The target is an HTH MarR-type domain-containing protein from Actinomycetes, possibly just one domain of it: MPEEISEDLLKDIGGEVLRLGRPTVVAPAGLELDRSAFRLLWILRDEGPSTIGRLVEVLQVEQSTVSRQVKSALEHGLVVFEMQSGSRSKLVRSTDAGEEAFRRDLDRRGEIFRTALETLGADRVRRLAADLNQLNDALEAAHEAAGPS

The starting design is an 87-residue minibinder: SKGFDEVRQNLIDLKIILKFLVREAYEKALADDDDDDDDDELKKEFDKEMKSIDRNFKNLLKFVDFLEKFFKKNGLDEYVEKIFNGQ

A model of the two together, with the target as the first chain:
Amino acid sequence: MPEEISEDLLKDIGGEVLRLGRPTVVAPAGLELDRSAFRLLWILRDEGPSTIGRLVEVLQVEQSTVSRQVKSALEHGLVVFEMQSGSRSKLVRSTDAGEEAFRRDLDRRGEIFRTALETLGADRVRRLAADLNQLNDALEAAHEAAGPS
Amino acid sequence: SKGFDEVRQNLIDLKIILKFLVREAYEKALADDDDDDDDDELKKEFDKEMKSIDRNFKNLLKFVDFLEKFFKKNGLDEYVEKIFNGQ
């Protein structure tokens, strides 16, 4: 019989999860884009040109905040507006400069993760991946056992 | 809590980074492969992997929600602050 999952074990797991919230995990020095610009350009890369309304939906922030973020990105040459055929709404689209800044910051962020994983070494990374895979399988199985909804 | 909120934000950023790395690997595999039939299979595997990433991070965000409720229920707010701020 496996040991019952204690509150101490949940506290230990939760503590490591909280450490992932520290700023140093995802934001290396020297990034060109702040979080808002980074996410704006990501949405535009992932979904293509988008209305302000769509950006509000994806970012889950107030429209005034998105409008300010888009205005700042416009001023920095990262995005432009384009007219949508048959609609009153403008589309926000990334510029070449915006796409290149996004790629450079993604590359920099990726290097941090590669360096961290290289420090762990391949065997430990393999074990971590296996443990995460088992956790995801267990979560999915628990949802299926609770029934479709 | 502010600590768990930052975890959620960092997980979103990590998902973005991972999806980009997977897309770059797919684009390299596509460029190195001259067989058009393999291109269709590569695209199917890429699309499947992207959907899997989205589903896995959704599950992880639900797990973070559970941990936050557990910590709040057990009065661990000061512990959250210590861990998040580096003790």

The site is mostly helical. The binder's first helix runs past the target's Val26, Arg35, Arg39, Trp42, Leu106 and Phe113, while its second and third helices cover the target's stretch from Glu7 to Arg22. All structures and outcomes here are model predictions, so experiments might show different effects on binding. Each mutant is made from the running best, initially the starting design, and compared with it.

## Mutant 1

What do Q9E and L21M do to predicted binding? They leave it about the same, and neither is kept. Binder Gln9 hydrogen-bonds to the target's Arg39, and the negatively charged Glu9 forms a salt bridge there instead. At binder position 21, Leu and Met both only graze the target. The new charge pair brings no evident gain in this combination.

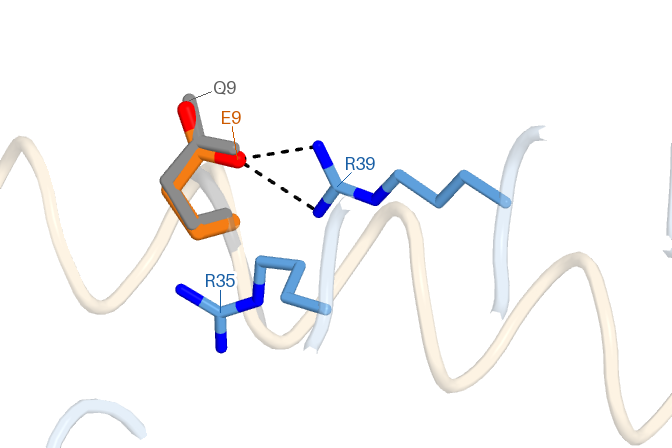
Q9E beside the target's Arg35 and Arg39, with the old side chain gray, the new one orange and target residues blue. These views use one predicted model apiece and draw its polar contacts as dashes; the text follows the consensus of the predictions, so the two can differ.

## Mutant 2

How does the design fare with F4E and F71M? It is far less likely to bind, by the model, and both changes are dropped. Binder Phe4 originally rests on the target's Leu18, and binder Phe71 on the target's Lys11, Gly14 and Leu18. The mutant cannot be placed reliably, so its contacts are unknown. Removing both rings from around Leu18 plausibly undermines a hydrophobic anchor, though either change could be responsible.

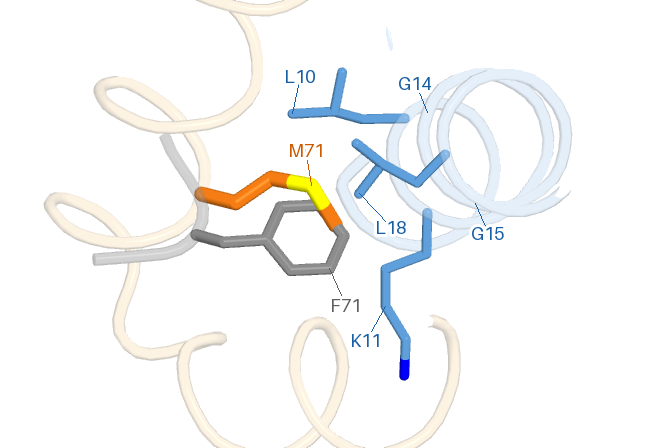
F71M with the target's Leu10, Lys11, Gly14, Gly15 and Leu18.

## Mutant 3

What follows from G3Q and F84H? The model sees little difference, so the starting design stays. Binder Gln3, like the glycine before it, hardly reaches the target's Leu18. Binder Phe84 lies against the target's Gly21, whereas His84 finds no stable contact, suggesting that this packing is dispensable.

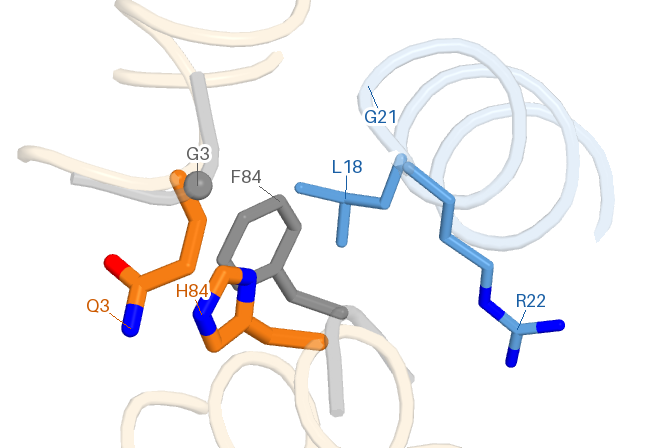
F84H and G3Q near the target's Leu18, Gly21 and Arg22.

## Mutant 4

Where do N59Y and F71L leave the design? It is predicted to bind worse, and neither is kept. Binder Tyr59 packs against the target's Glu140, which Asn59 only brushes. Binder Leu71 holds on to the target's Lys11 but loses Gly14 and Leu18. Glycine leaves a helix surface open for a broad ring, which leucine may cover poorly. Both mutants lacking Phe71 fare worse, although each carries a second change.

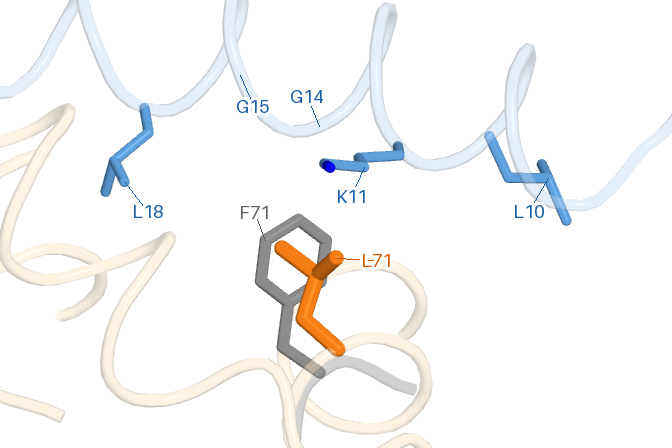
F71L beside the target's Lys11, Gly14 and Leu18.

## Mutant 5

What is the effect of I17T and F20Y? Predicted binding is roughly level, so the running best stands. Binder Ile17 touches the target's Leu106, Arg109 and Phe113, but the smaller, polar Thr17 retains only Arg109. Binder Tyr20 keeps the target's Leu106, trades Arg103 for Arg45 and hydrogen-bonds to Asp107. A loss and a gain may cancel, or both may be minor.

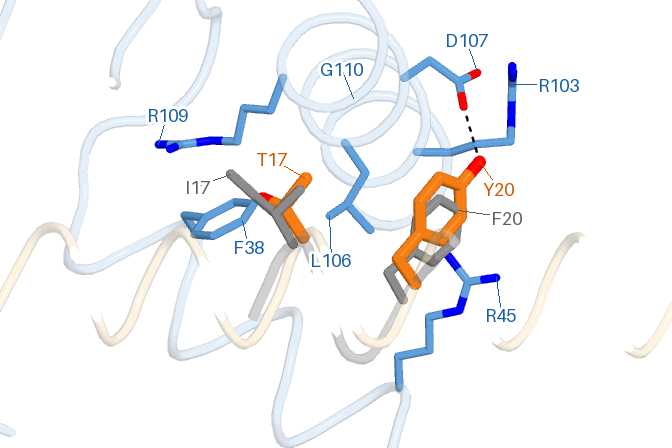
F20Y and I17T among the target's Arg45, Arg103, Leu106, Asp107 and Arg109.

## Mutant 6

How do Q9E and F20M perform together? This mutant is predicted to bind better and becomes the running best. Binder Glu9 again pairs with the target's Arg39. Where binder Phe20 meets the target's Arg103 and Leu106, Met20 reaches Trp42, Arg45, Phe102 and Leu106. Its flexible chain seems to fit this largely hydrophobic pocket better than a rigid ring. Since Q9E brings no gain in mutant 1, Met20 is the likelier contributor, but it is not tested alone.

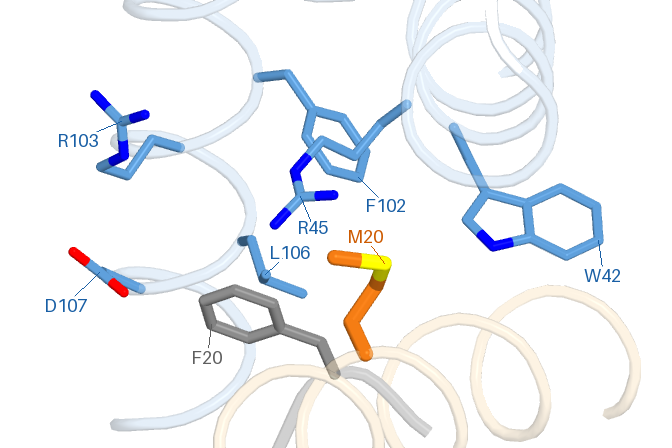
F20M among the target's Trp42, Arg45, Phe102, Arg103 and Leu106.

## Mutant 7

What comes of K19T and N74R? The design is about as likely to bind as before, by the model, and neither change is kept. Binder Thr19 gives up most of the contact Lys19 has with the target's Trp42. Binder Arg74 forms a salt bridge with the target's Glu7, which Asn74 scarcely touches. That bridge may be worth little, or may only offset the lost packing.

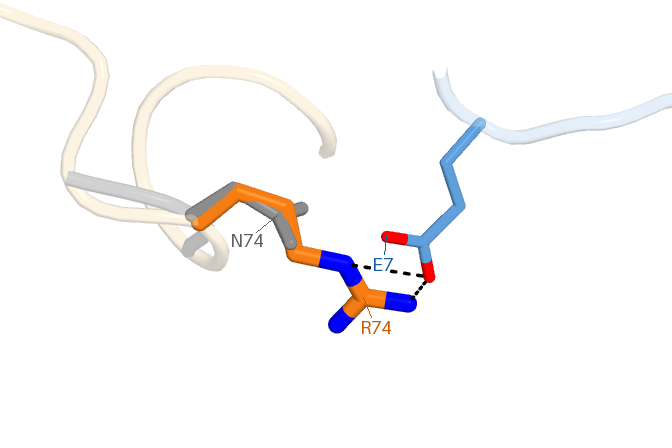
N74R beside the target's Glu7.

## Mutant 8

How does the model judge E9Q and M20Y? It predicts worse binding, so Glu9 and Met20 stay. Binder Gln9 returns to a hydrogen bond with the target's Arg39. Binder Tyr20 touches the target's Leu106 and hydrogen-bonds to Asp107, but loses Trp42, Arg45 and Phe102. The binder's Arg23 also loses its salt bridge to the target's Asp46. This fits a pocket that prefers methionine to either aromatic ring, though the lost charge at binder position 9 may contribute.

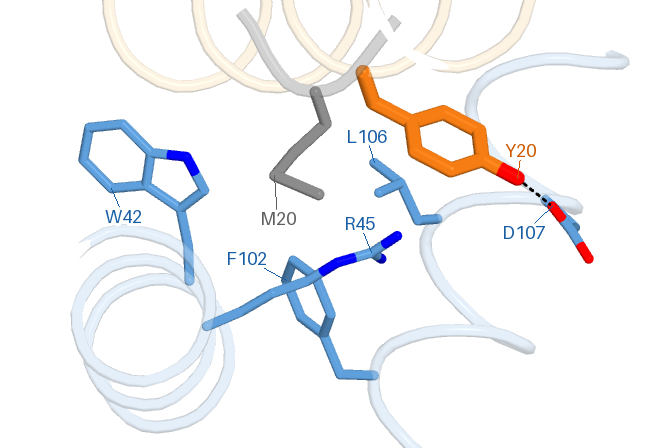
M20Y with the target's Trp42, Arg45, Phe102, Leu106 and Asp107.

## Mutant 9

What happens with L14D and N74G? The mutant is less likely to bind, by the model, and is discarded. Binder Leu14 sits against the target's Val26 and Phe113, while Asp14 leaves both and only skims the target's Leu20. Nearby, binder Asn10 loses its hydrogen bond to the Leu20 backbone. A short, charged side chain in a hydrophobic patch is the probable cause, since neither Asn nor Gly at binder position 74 makes much contact.

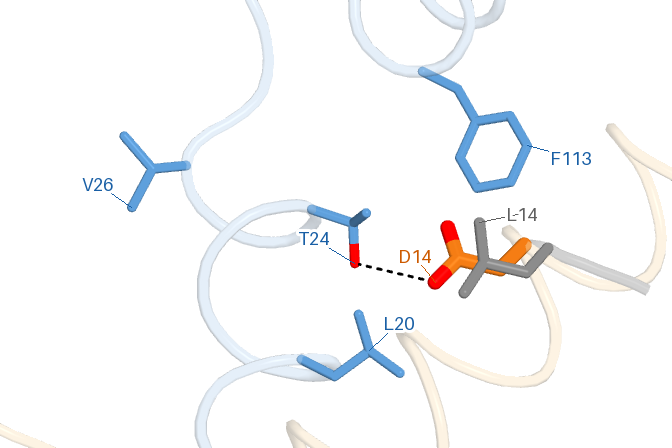
L14D near the target's Leu20, Val26 and Phe113.

## Mutant 10

What do F70T and N74H bring? There is no clear shift in predicted binding, and the running best holds. Binder Phe70 covers the target's Glu7 and Leu10, whereas Thr70 just grazes Leu10. Binder His74 now leans on Glu7. It may partly compensate, or this end of the interface may simply be tolerant.

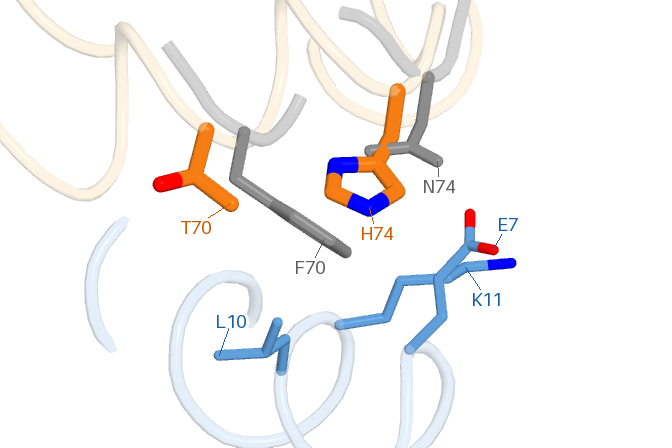
F70T and N74H by the target's Glu7, Leu10 and Lys11.

## Mutant 11

How do L67I and F84Y turn out? Predicted binding stays much the same, and neither carries forward. Binder Ile67 keeps the target's Gly14 but loses Val17. Binder Phe84 spans the target's Gly21, Arg22 and Pro23 in the running best, while Tyr84 touches only Gly21. Both positions appear to accept a similar side chain despite thinner packing.

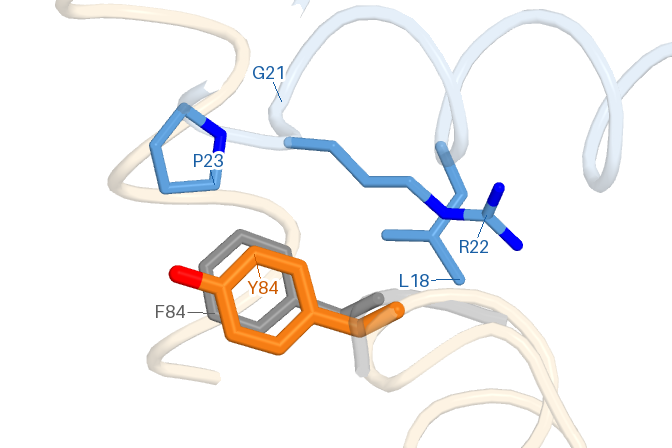
F84Y near the target's Gly21, Arg22 and Pro23.

## Mutant 12

What is the result of F70E and F84R? The model rates the mutant about equal to the running best, which remains. Binder Glu70 still touches the target's Leu10 but no longer Glu7, and binder Arg84 has no lasting target contact. Exchanging these rings for charged side chains costs little, suggesting that neither is an anchor.

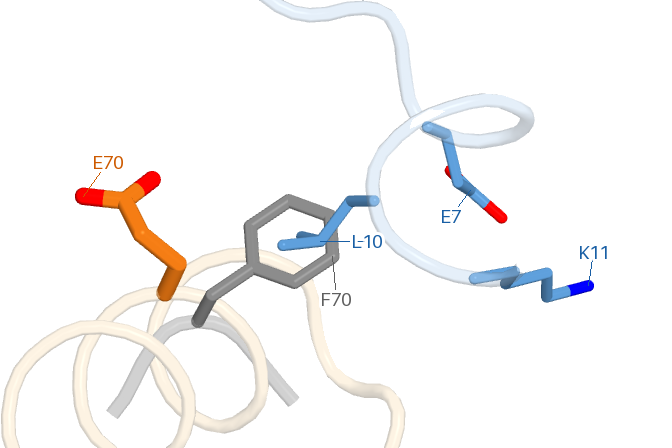
F70E beside the target's Glu7, Leu10 and Lys11.

## Mutant 13

Where do K62A and F84M lead? Binding is predicted to be essentially unchanged, so both are set aside. Binder Ala62 loses the faint contact Lys62 has with the target's His143. Binder Met84 keeps the target's Gly21 and Arg22 and swaps Pro23 for Leu18. Position 84 again seems indifferent to the exact side chain.

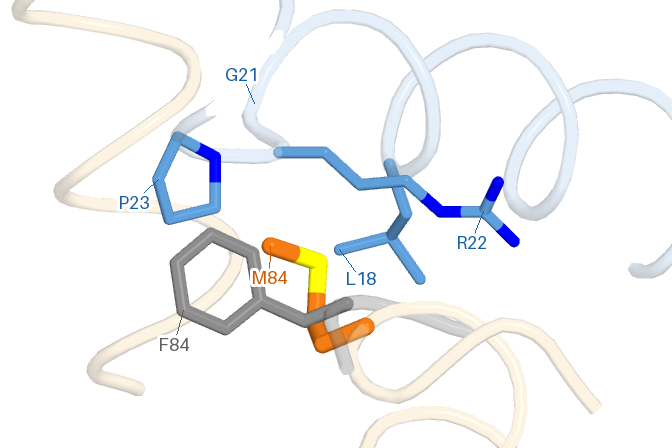
F84M with the target's Leu18, Gly21, Arg22 and Pro23.

## Mutant 14

What do L14M and E24L do? They make the design more likely to bind, by the model, and both enter the running best. Binder Met14 preserves leucine's packing on the target's Val26 and Phe113. Binder Glu24 sits near the target's similarly charged Asp107, and Leu24 removes that pairing while resting against the target's Arg103. Relief of repulsion is a reasonable explanation, but a better fit by Met14 could also help.

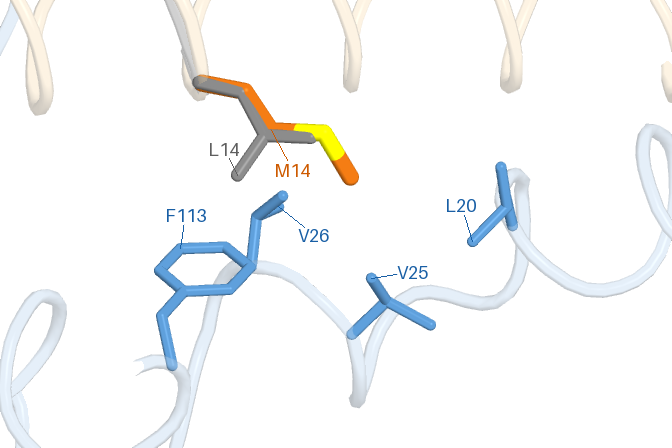
L14M among the target's Leu20, Val25, Val26 and Phe113.

## Mutant 15

How does the design respond to E6Q and F84L? Its predicted binding hardly moves, and neither change is adopted. Binder Gln6 stays against the target's Gly21 but loses the salt bridge to Arg35. Binder Leu84 contacts Gly21 just as Phe84 does. The lost bridge may matter little because binder Asp13 also pairs with Arg35.

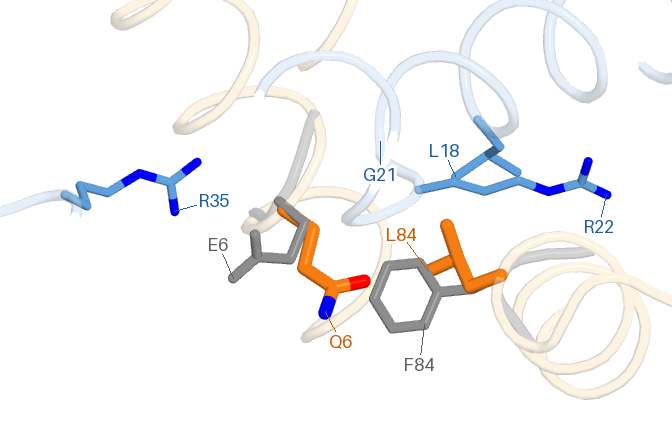
F84L and E6Q near the target's Gly21, Arg22 and Arg35.

## Mutant 16

What follows from L21M and V80A? Better binding is predicted, and this mutant becomes the running best. Binder Met21, like Leu21, only brushes the target near Gly110, and binder Ala80 touches the target's Leu18 as Val80 does. Elsewhere, binder Phe84 gains a backbone hydrogen bond to the target's Arg22, while binder Ile83 loses the target's Leu18 and Arg19. The smaller alanine may let the third helix settle differently, but the contacts do not clearly explain the gain. L21M also appears in mutant 1 without benefit, though on a different background.

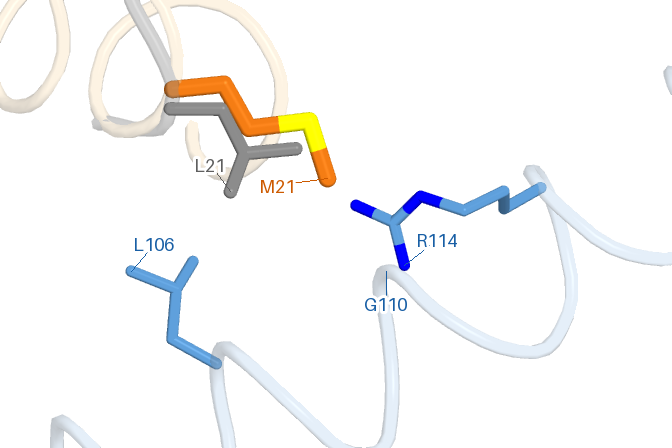
L21M near the target's Leu106, Gly110 and Arg114.

## Mutant 17

What is the outcome of G3W and E27Y? The design is predicted to bind worse, and both are rejected. Despite its bulk, binder Trp3 makes no more than glycine's marginal contact with the target's Leu18. Binder Glu27 forms a salt bridge with the target's Arg45, but Tyr27 has no steady partner, and binder Arg23 loses its hydrogen bond to the target's Asp46 backbone. Disrupting this polar cluster may explain the decline, although a cost from Trp3 cannot be excluded.

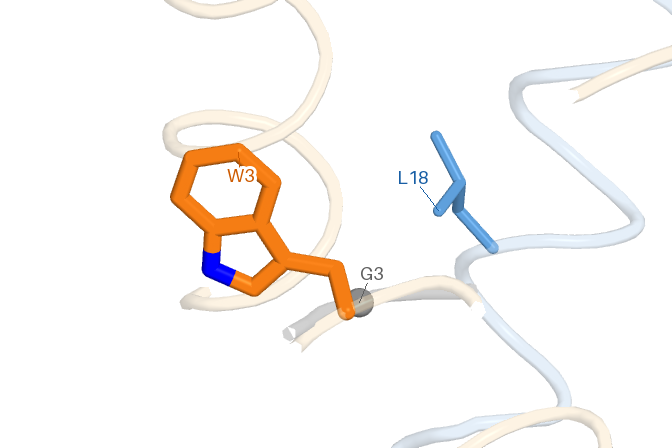
G3W beside the target's Leu18.

## What this target wants

The overall best is mutant 16, which carries Q9E, L14M, F20M, L21M, E24L and V80A. It is predicted to bind far better than the starting design, with a confidently modelled interface.

Its sequence is: SKGFDEVRENLIDMKIILKMMVRLAYEKALADDDDDDDDDELKKEFDKEMKSIDRNFKNLLKFVDFLEKFFKKNGLDEYAEKIFNGQ

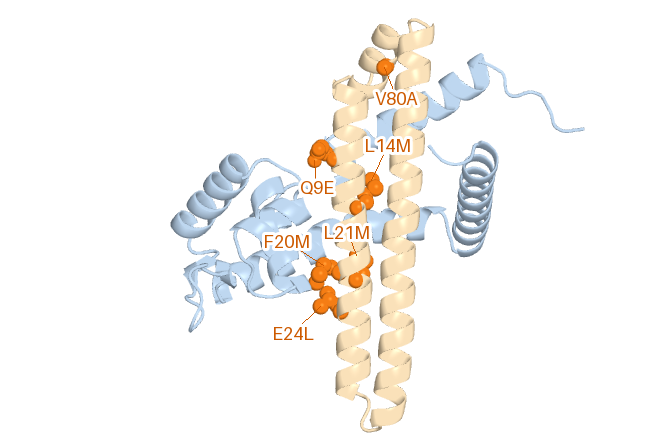
The final complex, with the target pale blue, the binder pale orange and side chains that differ from the start as orange spheres.

The predictions favor a hydrophobic face on the binder's first helix: methionine at position 20 for the pocket of the target's Trp42, Phe102 and Leu106, and leucine or methionine at 14 against the target's Val26 and Phe113. They also favor keeping binder Phe4 and Phe71 around the target's Leu18, with Ala80 alongside. Acidic side chains at binder positions 9, 13 and 27 complement the target's arginines, while the uncharged binder Leu24 suits the neighborhood of the target's Asp107. Binder Asn10 hydrogen-bonds to the target's backbone from Leu20 to Arg22, although neither it nor Asp13 is varied here.

Binder positions 70 and 84 accept varied side chains, and extra contacts from position 74 bring no evident gain. The predictions argue against a charge at binder position 14, an aromatic ring in place of Met20, and replacing Phe4, Phe71 or Glu27. Because every mutant pairs two changes, each of these preferences remains an inference.